# Mutating a nanobody against a halobacterial universal stress protein

The starting design is a 112-residue nanobody (VHH), modelled against a universal stress protein from Halobacteriaceae.

Target sequence: MYDTVLVPTDGGDAAADGVEHAFDLAAAHDASVHVLSVAAPGMETVAIGGGSVGSMAAANQAASERTADEVVAAAEERGIEATRSVESGLPHRVILSHVRRHDADVVVMGTHGRTGITRALTGSVTERVIRHADVPVIAVRAQD

Starting design: EVQLVESGGGLVQAGGSLRLSCVASGIDDDLDFMAWYRQPPGNERDWVATILYDETLYADSVKGRFTVSRDNAKNTLYLQMNSLEPEDTATYYCWDFEKDIWGQGTLVTVSS

Structure prediction before any mutation:
């Protein structure tokens, strides 16, 4: 039985598929949703430029907050209780910390399908979450 | 406390090979955010190679000759350097760019 569903989102297509699945799961189990927006832009640029991850991620704070608010609004339109967090950082680490912080029972997250230039990075985040999470992880594959 | 310690540097003839190691202590994860930089004598540090999650990236000057890898069971990052040239002479540093921690470096000298 699920009481709290954690749904990470970055506003991308794969994240949208995860959100829709999380809403369906929450409705079926009368669970609440915690929406987590992670602000993690351009990791390749940080690595090559010699700058810190924190300075690059902070630039996307406002967009991340807007994304989180939109998902909460969508949940409320469907009668699903939702809360949200916005945090900058490395996606898999932020996701894992929020599983513990919010006592999430399940993580629902999307992956890219066969296309998309960020497919490898999105899959790597999902794989790390699956490997390290202490709760079930539902990976939702996007279709082209 | 997280520390990075490079080793494996030394003197090698042009055309030779060398493998550098960077042992990470105090790291309890997958070494997903690691890079190699080098500082030629009298110059600034130059980017060499990066591991970002499961992706590897290389500077044009080393593509096809250098390979970065890791062994998470040993908390160790590697740089395999083949077909070495005198221009590869530098102090090589590993960098955890998530934690912003550098090693102290290991000297590689390539003689002609």
């Amino acid at each position: 039985m699920y009481d709290t569903v954690l749904v990470p989102t970055d506003g991308g297509d794969a994240a949208a598929d995860g959100v829709e699945h999380a809403f369906d799961l929450a409705a079926a189990h009368d669970a609440s949703v915690h929406v987590l927006s992670v602000a993690a832009p351009g990791m390749e640029t940080v690595a090559i430029g010699g700058g810190s991850v924190g300075s690059m991620a902070a630039a996307n704070q406002a967009a991340s907050e807007r994304t989180a608010d939109e998902v909460v609004a969508a949940a409320e339109e469907r009668g699903i209780e939702a809360t949200r967090s916005v945090e900058s950082g490395l996606p898999h680490r932020v996701i894992l910390s929020h599983v513990r912080r919010h006592d999430a029972d399940v993580v629902v997250m999307g992956t890219h399908g066969r296309t998309g230039i960020t497919r490898a990075l999105t899959g790597s985040v999902t794989e790390r979450v699956i490997r390290h999470a202490d709760v079930p992880v539902i990976a939702v594959r996007a279709q082209d | 406390e997280v520390q990075l310690v490079e080793s494996g540097g030394g003197l090698v003839q042009a055309g030779g090979s060398l493998r550098l190691s960077c042992v990470a202590s105090g790291i309890d994860d997958d070494l997903d955010f690691m890079a190699w930089y080098r500082q030629p004598p009298g110059n600034e540090r130059d980017w060499v190679a990066t591991i970002l999650y499961d992706e590897t990236l290389y500077a044009d000057s080393v593509k096809g000759r250098f390979t970065v890898s890791r062994d998470n069971a040993k908390n160790t990052l590697y740089l395999q350097m083949n077909s070495l040239e005198p221009e590869d002479t530098a102090t090589y540093y590993c960098w955890d760019f998530e934690k912003d921690i550098w090693g102290q470096g290991t000297l590689v000298t390539v003689s002609s």

Residues are numbered sequentially along each chain, without an antibody numbering scheme. Every structure and effect on binding here comes from prediction, so each is presumably a sensible guess, but none is a measurement.

The binder's acidic CDR1 forms salt bridges with target R93, R128 and R131. CDR2 lies against target M43, H92 and the helical stretch around L121 and S124, while CDR3 reaches target A47, G50, L90 and R93. Framework residues Y37 and W47 meet target A47 and I48.

All mutations are in the binder. Each variant is built on, and compared with, the best design so far, called the working design.

## D30I

Problem: Binder D30, in CDR1, forms salt bridges with target R128 and R131 and a hydrogen bond with H132. What does isoleucine do here?

Solution: The mutation is computed to be unfavorable, and the variant cannot be placed reliably. A hydrocarbon side chain probably suits this charged patch poorly. D30 stays.

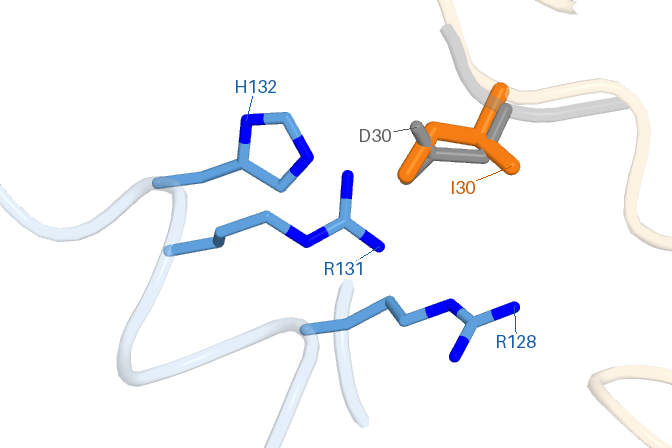
D30I, laid onto the earlier pose near target R128, R131 and H132, with the old side chain gray, the new one orange and target residues blue. Here and below, any dashes link polar atoms that lie close in one sampled model; only those that persist from model to model count as bonds in the text.

## L52Y

Problem: Binder L52, in CDR2, rests against target M43 and L121. How does tyrosine compare?

Solution: Tyrosine is computed to be favorable, and L52Y enters the working design. It contacts target V46, L90 and I117, suggesting that the larger ring spans this hydrophobic surface better.

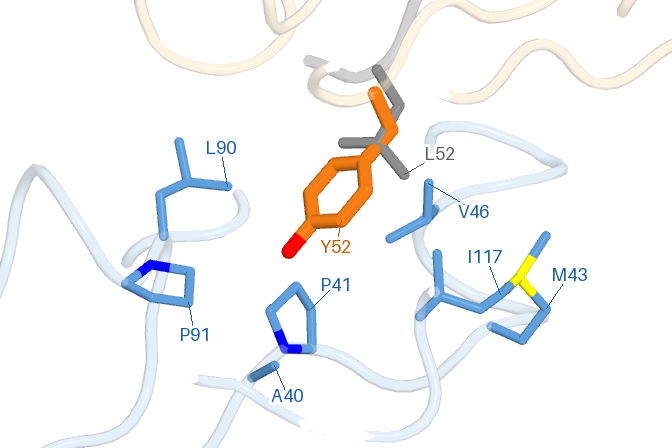
L52Y with target V46, L90, I117 and their neighbors.

## F33L, T50W and E98M

Problem: Binder F33 (CDR1) touches target L90 and H92. T50 (CDR2) touches target V46 and hydrogen-bonds to the A47 backbone, and E98 (CDR3) meets target L90 and pairs with R93. What follows from changing all three?

Solution: The combination is computed to be unfavorable and is dropped. The pose shifts: L33 loses target H92, W50 loses the backbone bond, and M98 cannot form the salt bridge. Any of these losses could contribute.

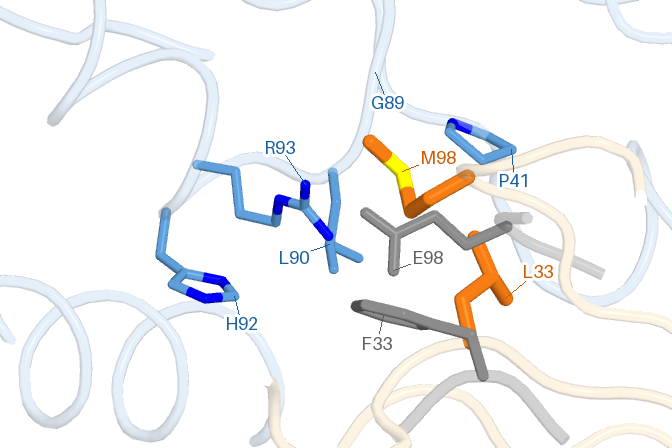
E98M and F33L with target G89, L90, H92 and R93.

## D29E, Y52N and Y53R

Problem: Binder D29 (CDR1) now has no steady contact, while Y52 covers target V46, L90 and I117. Y53 (CDR2) nestles among target P91, H92, S124, V125 and R128, hydrogen-bonding to the side chain and backbone of H92. How does this trio of mutations fare?

Solution: It is computed to be strongly unfavorable, leaving no dependable pose. Removing both rings and putting arginine near target R128 are plausible but unseparated causes. Nothing is kept.

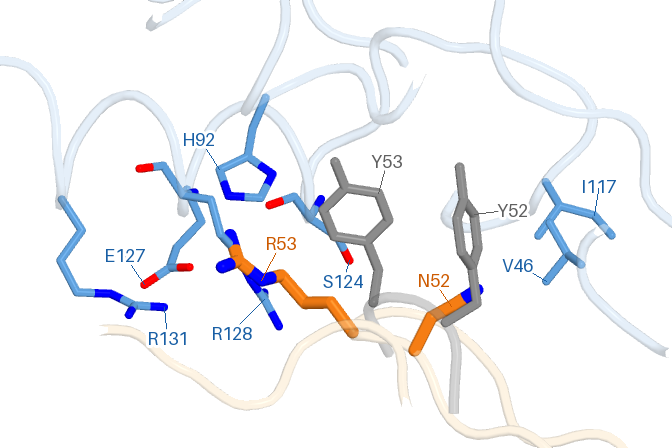
Y53R and Y52N, laid onto the earlier pose near target V46, H92, I117 and R128.

## L57Y

Problem: Binder L57, in CDR2, lies against target M43 and A47. What happens with tyrosine?

Solution: The change is computed to be unfavorable, so L57 remains. Y57 keeps the same partners, which leaves the result without a local explanation. Elsewhere, binder D29 gains salt bridges, D30 loses target R131 and H132, and Y53 packs less against H92.

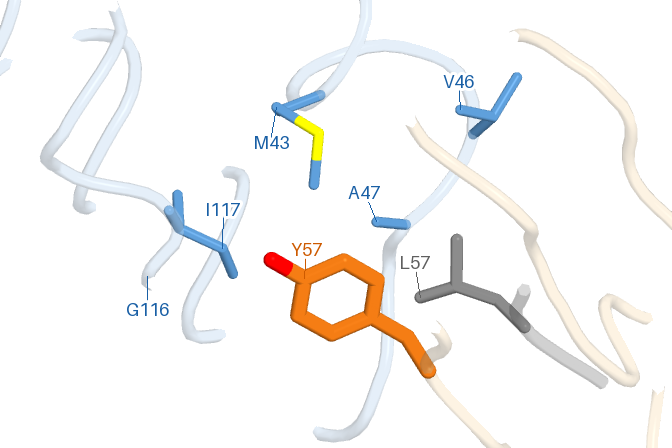
L57Y with target M43, V46, A47 and I117.

## Y53W

Problem: Binder Y53 hydrogen-bonds to target H92 and lies among P91, S124, V125 and R128. How does tryptophan behave there?

Solution: This swap is computed to be unfavorable and is set aside. The pose moves, W53 retains only target S124 and V125, and binder D54 loses its hydrogen bond to S124. The site seems to need tyrosine's shape and hydroxyl more than extra bulk.

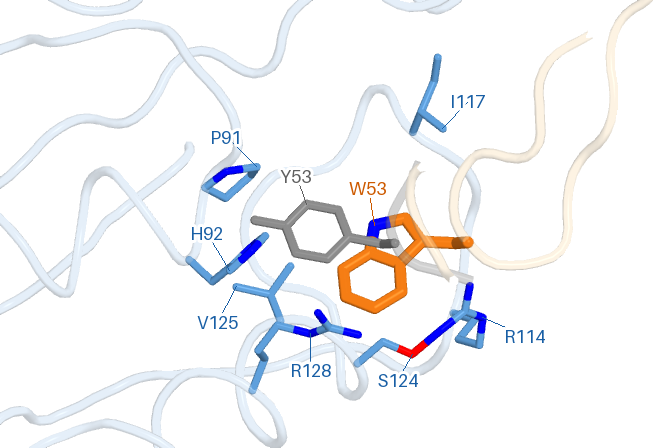
Y53W with target P91, H92, S124, V125 and R128.

## D32E and Y53G

Problem: Binder D32, in CDR1, pairs with target R128, and Y53 sits between target H92 and V125. What comes of a longer acid and a glycine?

Solution: Together they are computed to be highly unfavorable, with no trustworthy placement, and neither is adopted. Glutamate preserves the charge whereas glycine removes the whole side chain, making Y53G the likelier cause.

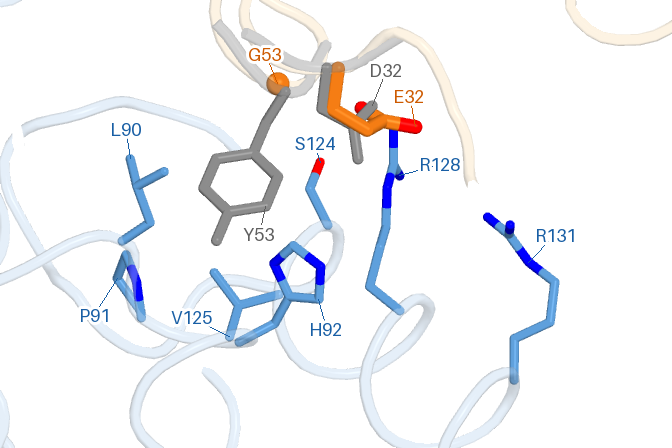
Y53G and D32E, laid onto the earlier pose near target H92, V125 and R128.

## D28T, D32E and Y53D

Problem: Binder D28 (CDR1) has no lasting contact, D32 pairs with target R128, and Y53 touches that arginine while bonding to H92. What do these three mutations do?

Solution: The variant is computed to be very unfavorable and is discarded; its pose is uncertain. Aspartate could complement target R128 but probably cannot replace the ring's packing, although the mutations are not separated.

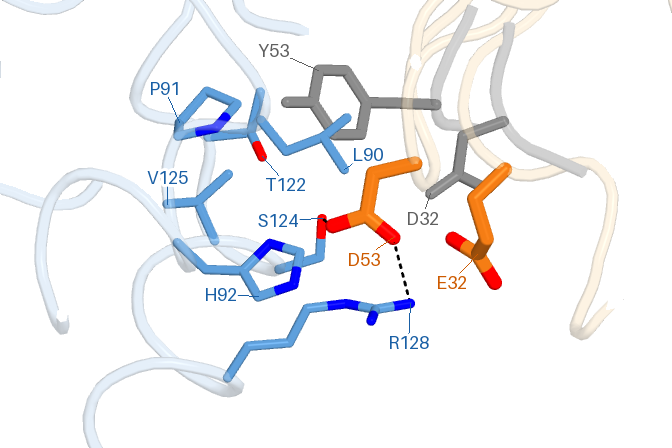
Y53D and D32E with target P91, H92, S124, V125 and R128.

## E55I and F97W

Problem: Binder E55 (CDR2) only grazes target I117, and F97 (CDR3) touches target V53. How do isoleucine and tryptophan fare?

Solution: The pair is computed to be favorable, and both join the working design. I55 lies against target I117 and L121, and W97 reaches V46, G49, G51 and L90. Binder Y52 and Y53 also gain target L121. Broader nonpolar contact likely helps, though neither mutation can be credited alone.

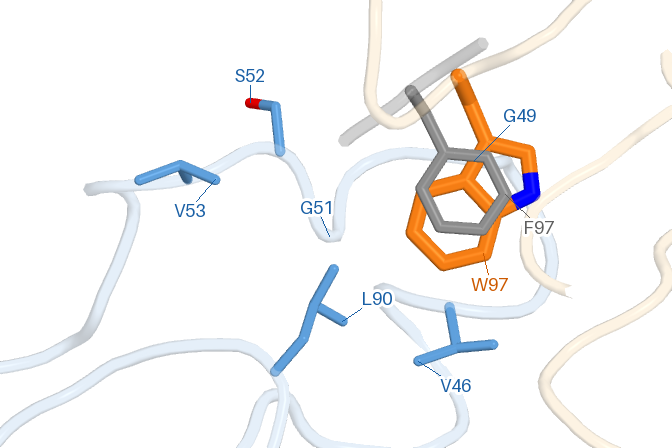
F97W with target V46, G49, G51, V53 and L90.

## D29Q, D32E and K99Y

Problem: Binder D29 now pairs with target R93, D32 pairs with R128, and K99 (CDR3) holds its positive charge near R93. What is the effect of changing them together?

Solution: This set is computed to be favorable and is carried forward. Q29 hydrogen-bonds to and rests against target R93, while E32 keeps the R128 salt bridge and adds H92. Y99 has no steady contact but removes a likely repulsion. Their shares are unknown, yet E32's presence here points toward position 53 in the earlier D32E variants.

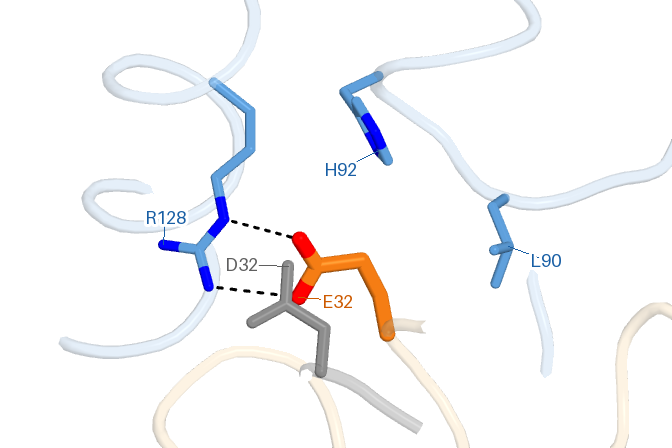
D32E with target L90, H92 and R128.

## T50I, Y53M and D54E

Problem: Binder T50 now hydrogen-bonds to the backbone of target V46, and Y53 bonds to H92. D54, in CDR2, bonds to target S124 and pairs with R128. How does the triple mutation compare?

Solution: It is computed to be markedly unfavorable and is not kept. I50 and M53 make nonpolar contacts but lose their hydrogen bonds. E54 keeps its partners while approaching the like charge of target E127. Lost bonds and repulsion may both matter.

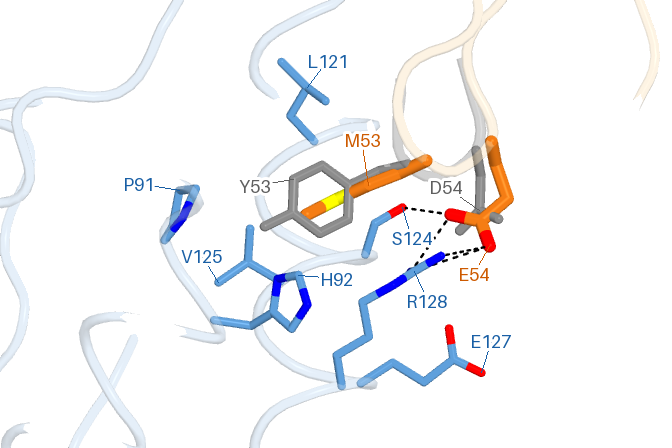
Y53M and D54E with target H92, S124, E127 and R128.

## I55M

Problem: Binder I55 contacts target I117 and L121. What does methionine change?

Solution: The mutation is computed to be about neutral, so I55 stays. M55 keeps target I117 and trades L121 for M43, apparently one hydrophobic contact for an equivalent.

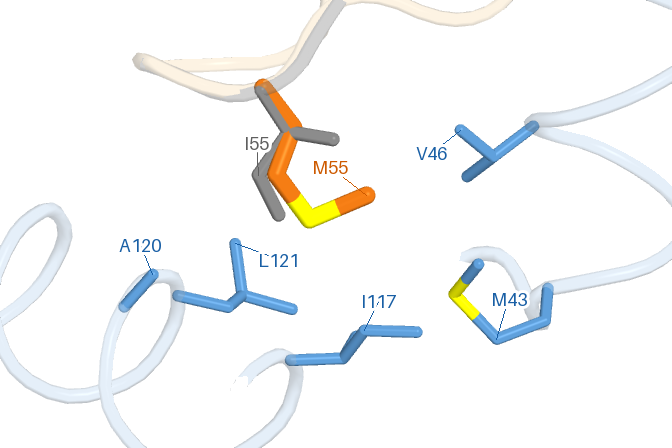
I55M with target M43, I117 and L121.

## T50N, D54N and I55V

Problem: Binder T50 bonds to the target V46 backbone, D54 engages target S124 and R128, and I55 touches target I117 and L121. What results from two amides and a valine?

Solution: The result is computed to be unfavorable, leaving the working design unchanged. N50 bonds to the target M43 backbone instead, N54 keeps S124 without the salt bridge, and V55 exchanges I117 for A120. The missing charge is one plausible cause among several.

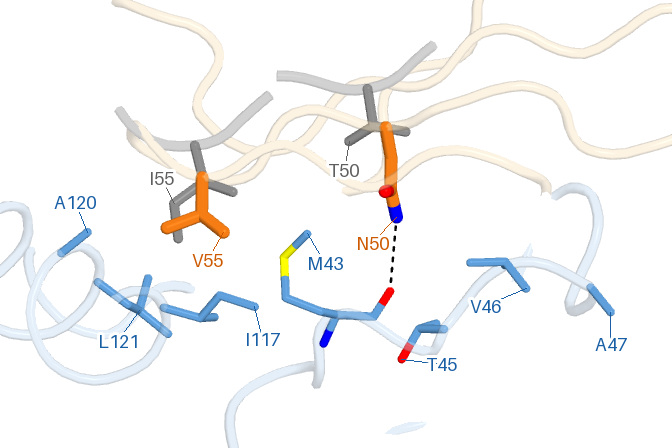
I55V and T50N with target M43, V46, I117, A120 and L121.

## T50I, Y53H and L57R

Problem: Binder T50 bonds to the target V46 backbone, Y53 bonds to target H92, and L57 now touches target V46 and A47. How do these replacements fare?

Solution: They are computed to be strongly unfavorable and are dropped, with no reliable complex to inspect. Isoleucine lacks threonine's hydroxyl, histidine is shorter than tyrosine, and arginine brings charge to a nonpolar patch, so each could be responsible.

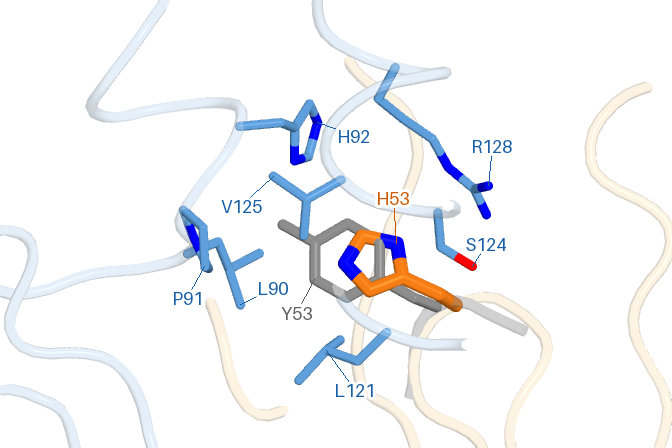
Y53H, laid onto the earlier pose near target P91, H92, V125 and R128.

## L31Q, D54K and W97Y

Problem: Binder L31 (CDR1) brushes target R93, and D54 engages S124 and R128. W97 contacts target P41, S52, V53, G89 and L90 and bonds to the G51 backbone. What happens when all three change?

Solution: This variant is computed to be unfavorable and is left behind. Q31 has no stable partner, K54 hardly reaches target S124 and R128, and Y97 keeps only P41 and L90. Charge reversal and the smaller ring are both likely costs.

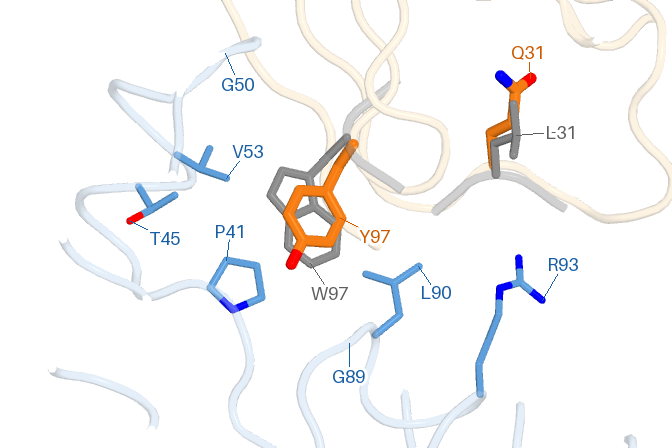
W97Y and L31Q with target P41, V53, L90 and R93.

## Y53F, L57M and D100A

Problem: Binder Y53 bonds to target H92, L57 touches target V46 and A47, and D100 (CDR3) skims target S52. What does this combination do?

Solution: It is computed to be very unfavorable, yields no convincing pose, and is not adopted. Phenylalanine lacks only tyrosine's hydroxyl, hinting that the H92 bonding matters, but the other mutations prevent a firm conclusion.

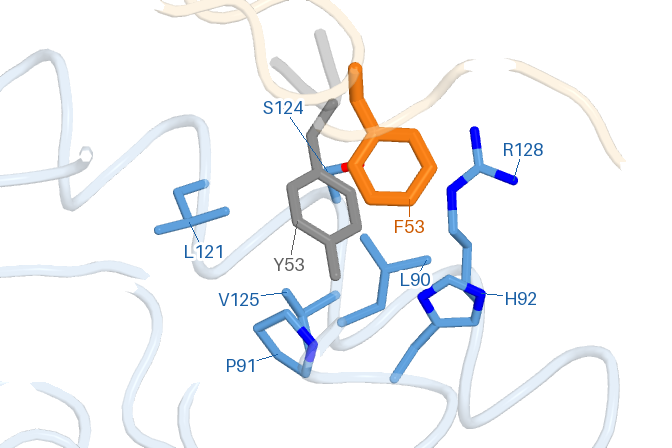
Y53F with target P91, H92, S124, V125 and R128.

## Y53Q

Problem: Binder Y53 bonds to target H92 amid P91, L121, S124, V125 and R128. How does glutamine compare?

Solution: On its own, Y53Q is computed to be highly unfavorable, and the pose becomes uncertain. Hydrogen-bonding ability without the ring appears insufficient. Y53 stays.

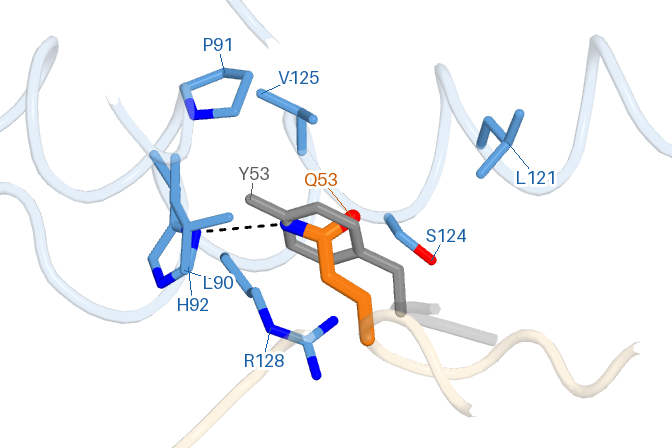
Y53Q with target P91, H92, L121, V125 and R128.

## E32L

Problem: Binder E32 touches target H92 and pairs with R128. What does leucine do?

Solution: Leucine is computed to be unfavorable, so E32 remains. L32 contacts target L90 and R128 but cannot form a salt bridge. Binder D54 also loses its R128 pairing, and D30 switches from R131 to R128. The acid may help organize this charged network.

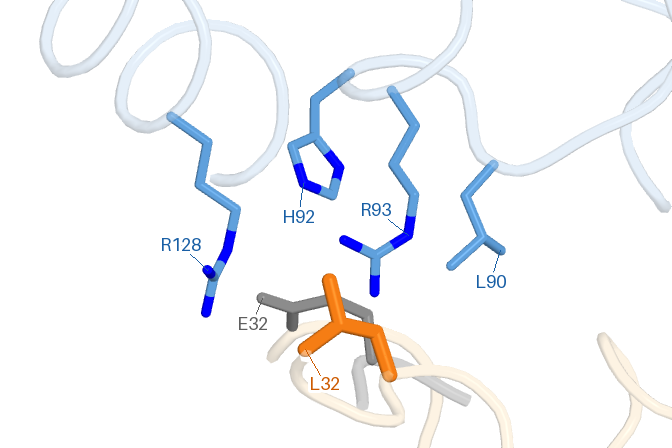
E32L with target L90, H92, R93 and R128.

## The final design

The best design carries D29Q, D32E, L52Y, E55I, F97W and K99Y. It is computed to be far more favorable than the start, with a confidently predicted interface.

Final sequence: EVQLVESGGGLVQAGGSLRLSCVASGIDQDLEFMAWYRQPPGNERDWVATIYYDITLYADSVKGRFTVSRDNAKNTLYLQMNSLEPEDTATYYCWDWEYDIWGQGTLVTVSS

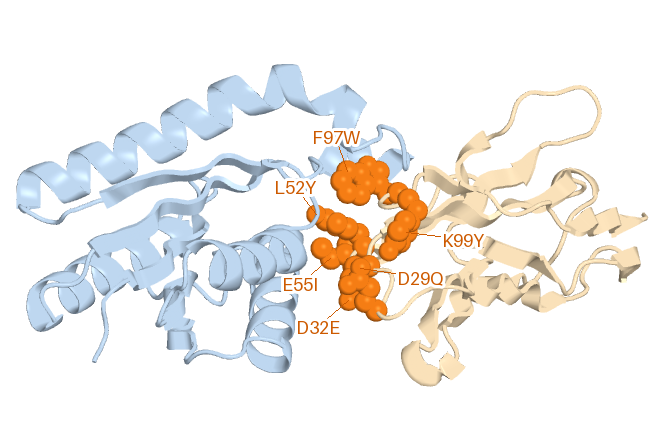
The final complex, with the target pale blue, the binder pale orange and side chains differing from the start as orange spheres.

## What this target wants

The predictions favor tyrosine at binder position 53, packed between target H92 and the S124–R128 helix and hydrogen-bonded to H92. Every variant replacing it ranks lower, including those with tryptophan or glutamine alone.

They favor acids at binder positions 30, 32 and 54, facing target R128 and R131. Near target R93, the best design keeps E98 and has neutral residues at 29 and 99, though these are tested only in combinations.

On the nonpolar surface, they favor binder Y52 against target V46 and L121, and isoleucine or methionine at 55 against I117. Binder W97, introduced alongside I55, covers target L90 and the loop around G51. Binder F33 and L57 add packing, while Y37, W47 and T50 hydrogen-bond to the target backbone from V46 to G49.

The predictions argue against hydrophobic replacements for the CDR1 acids at 30 and 32 and, less directly, against positive charge near the target's arginines. Added bulk helps only in places: it is favorable at binder position 52 but unfavorable at 53 and 57.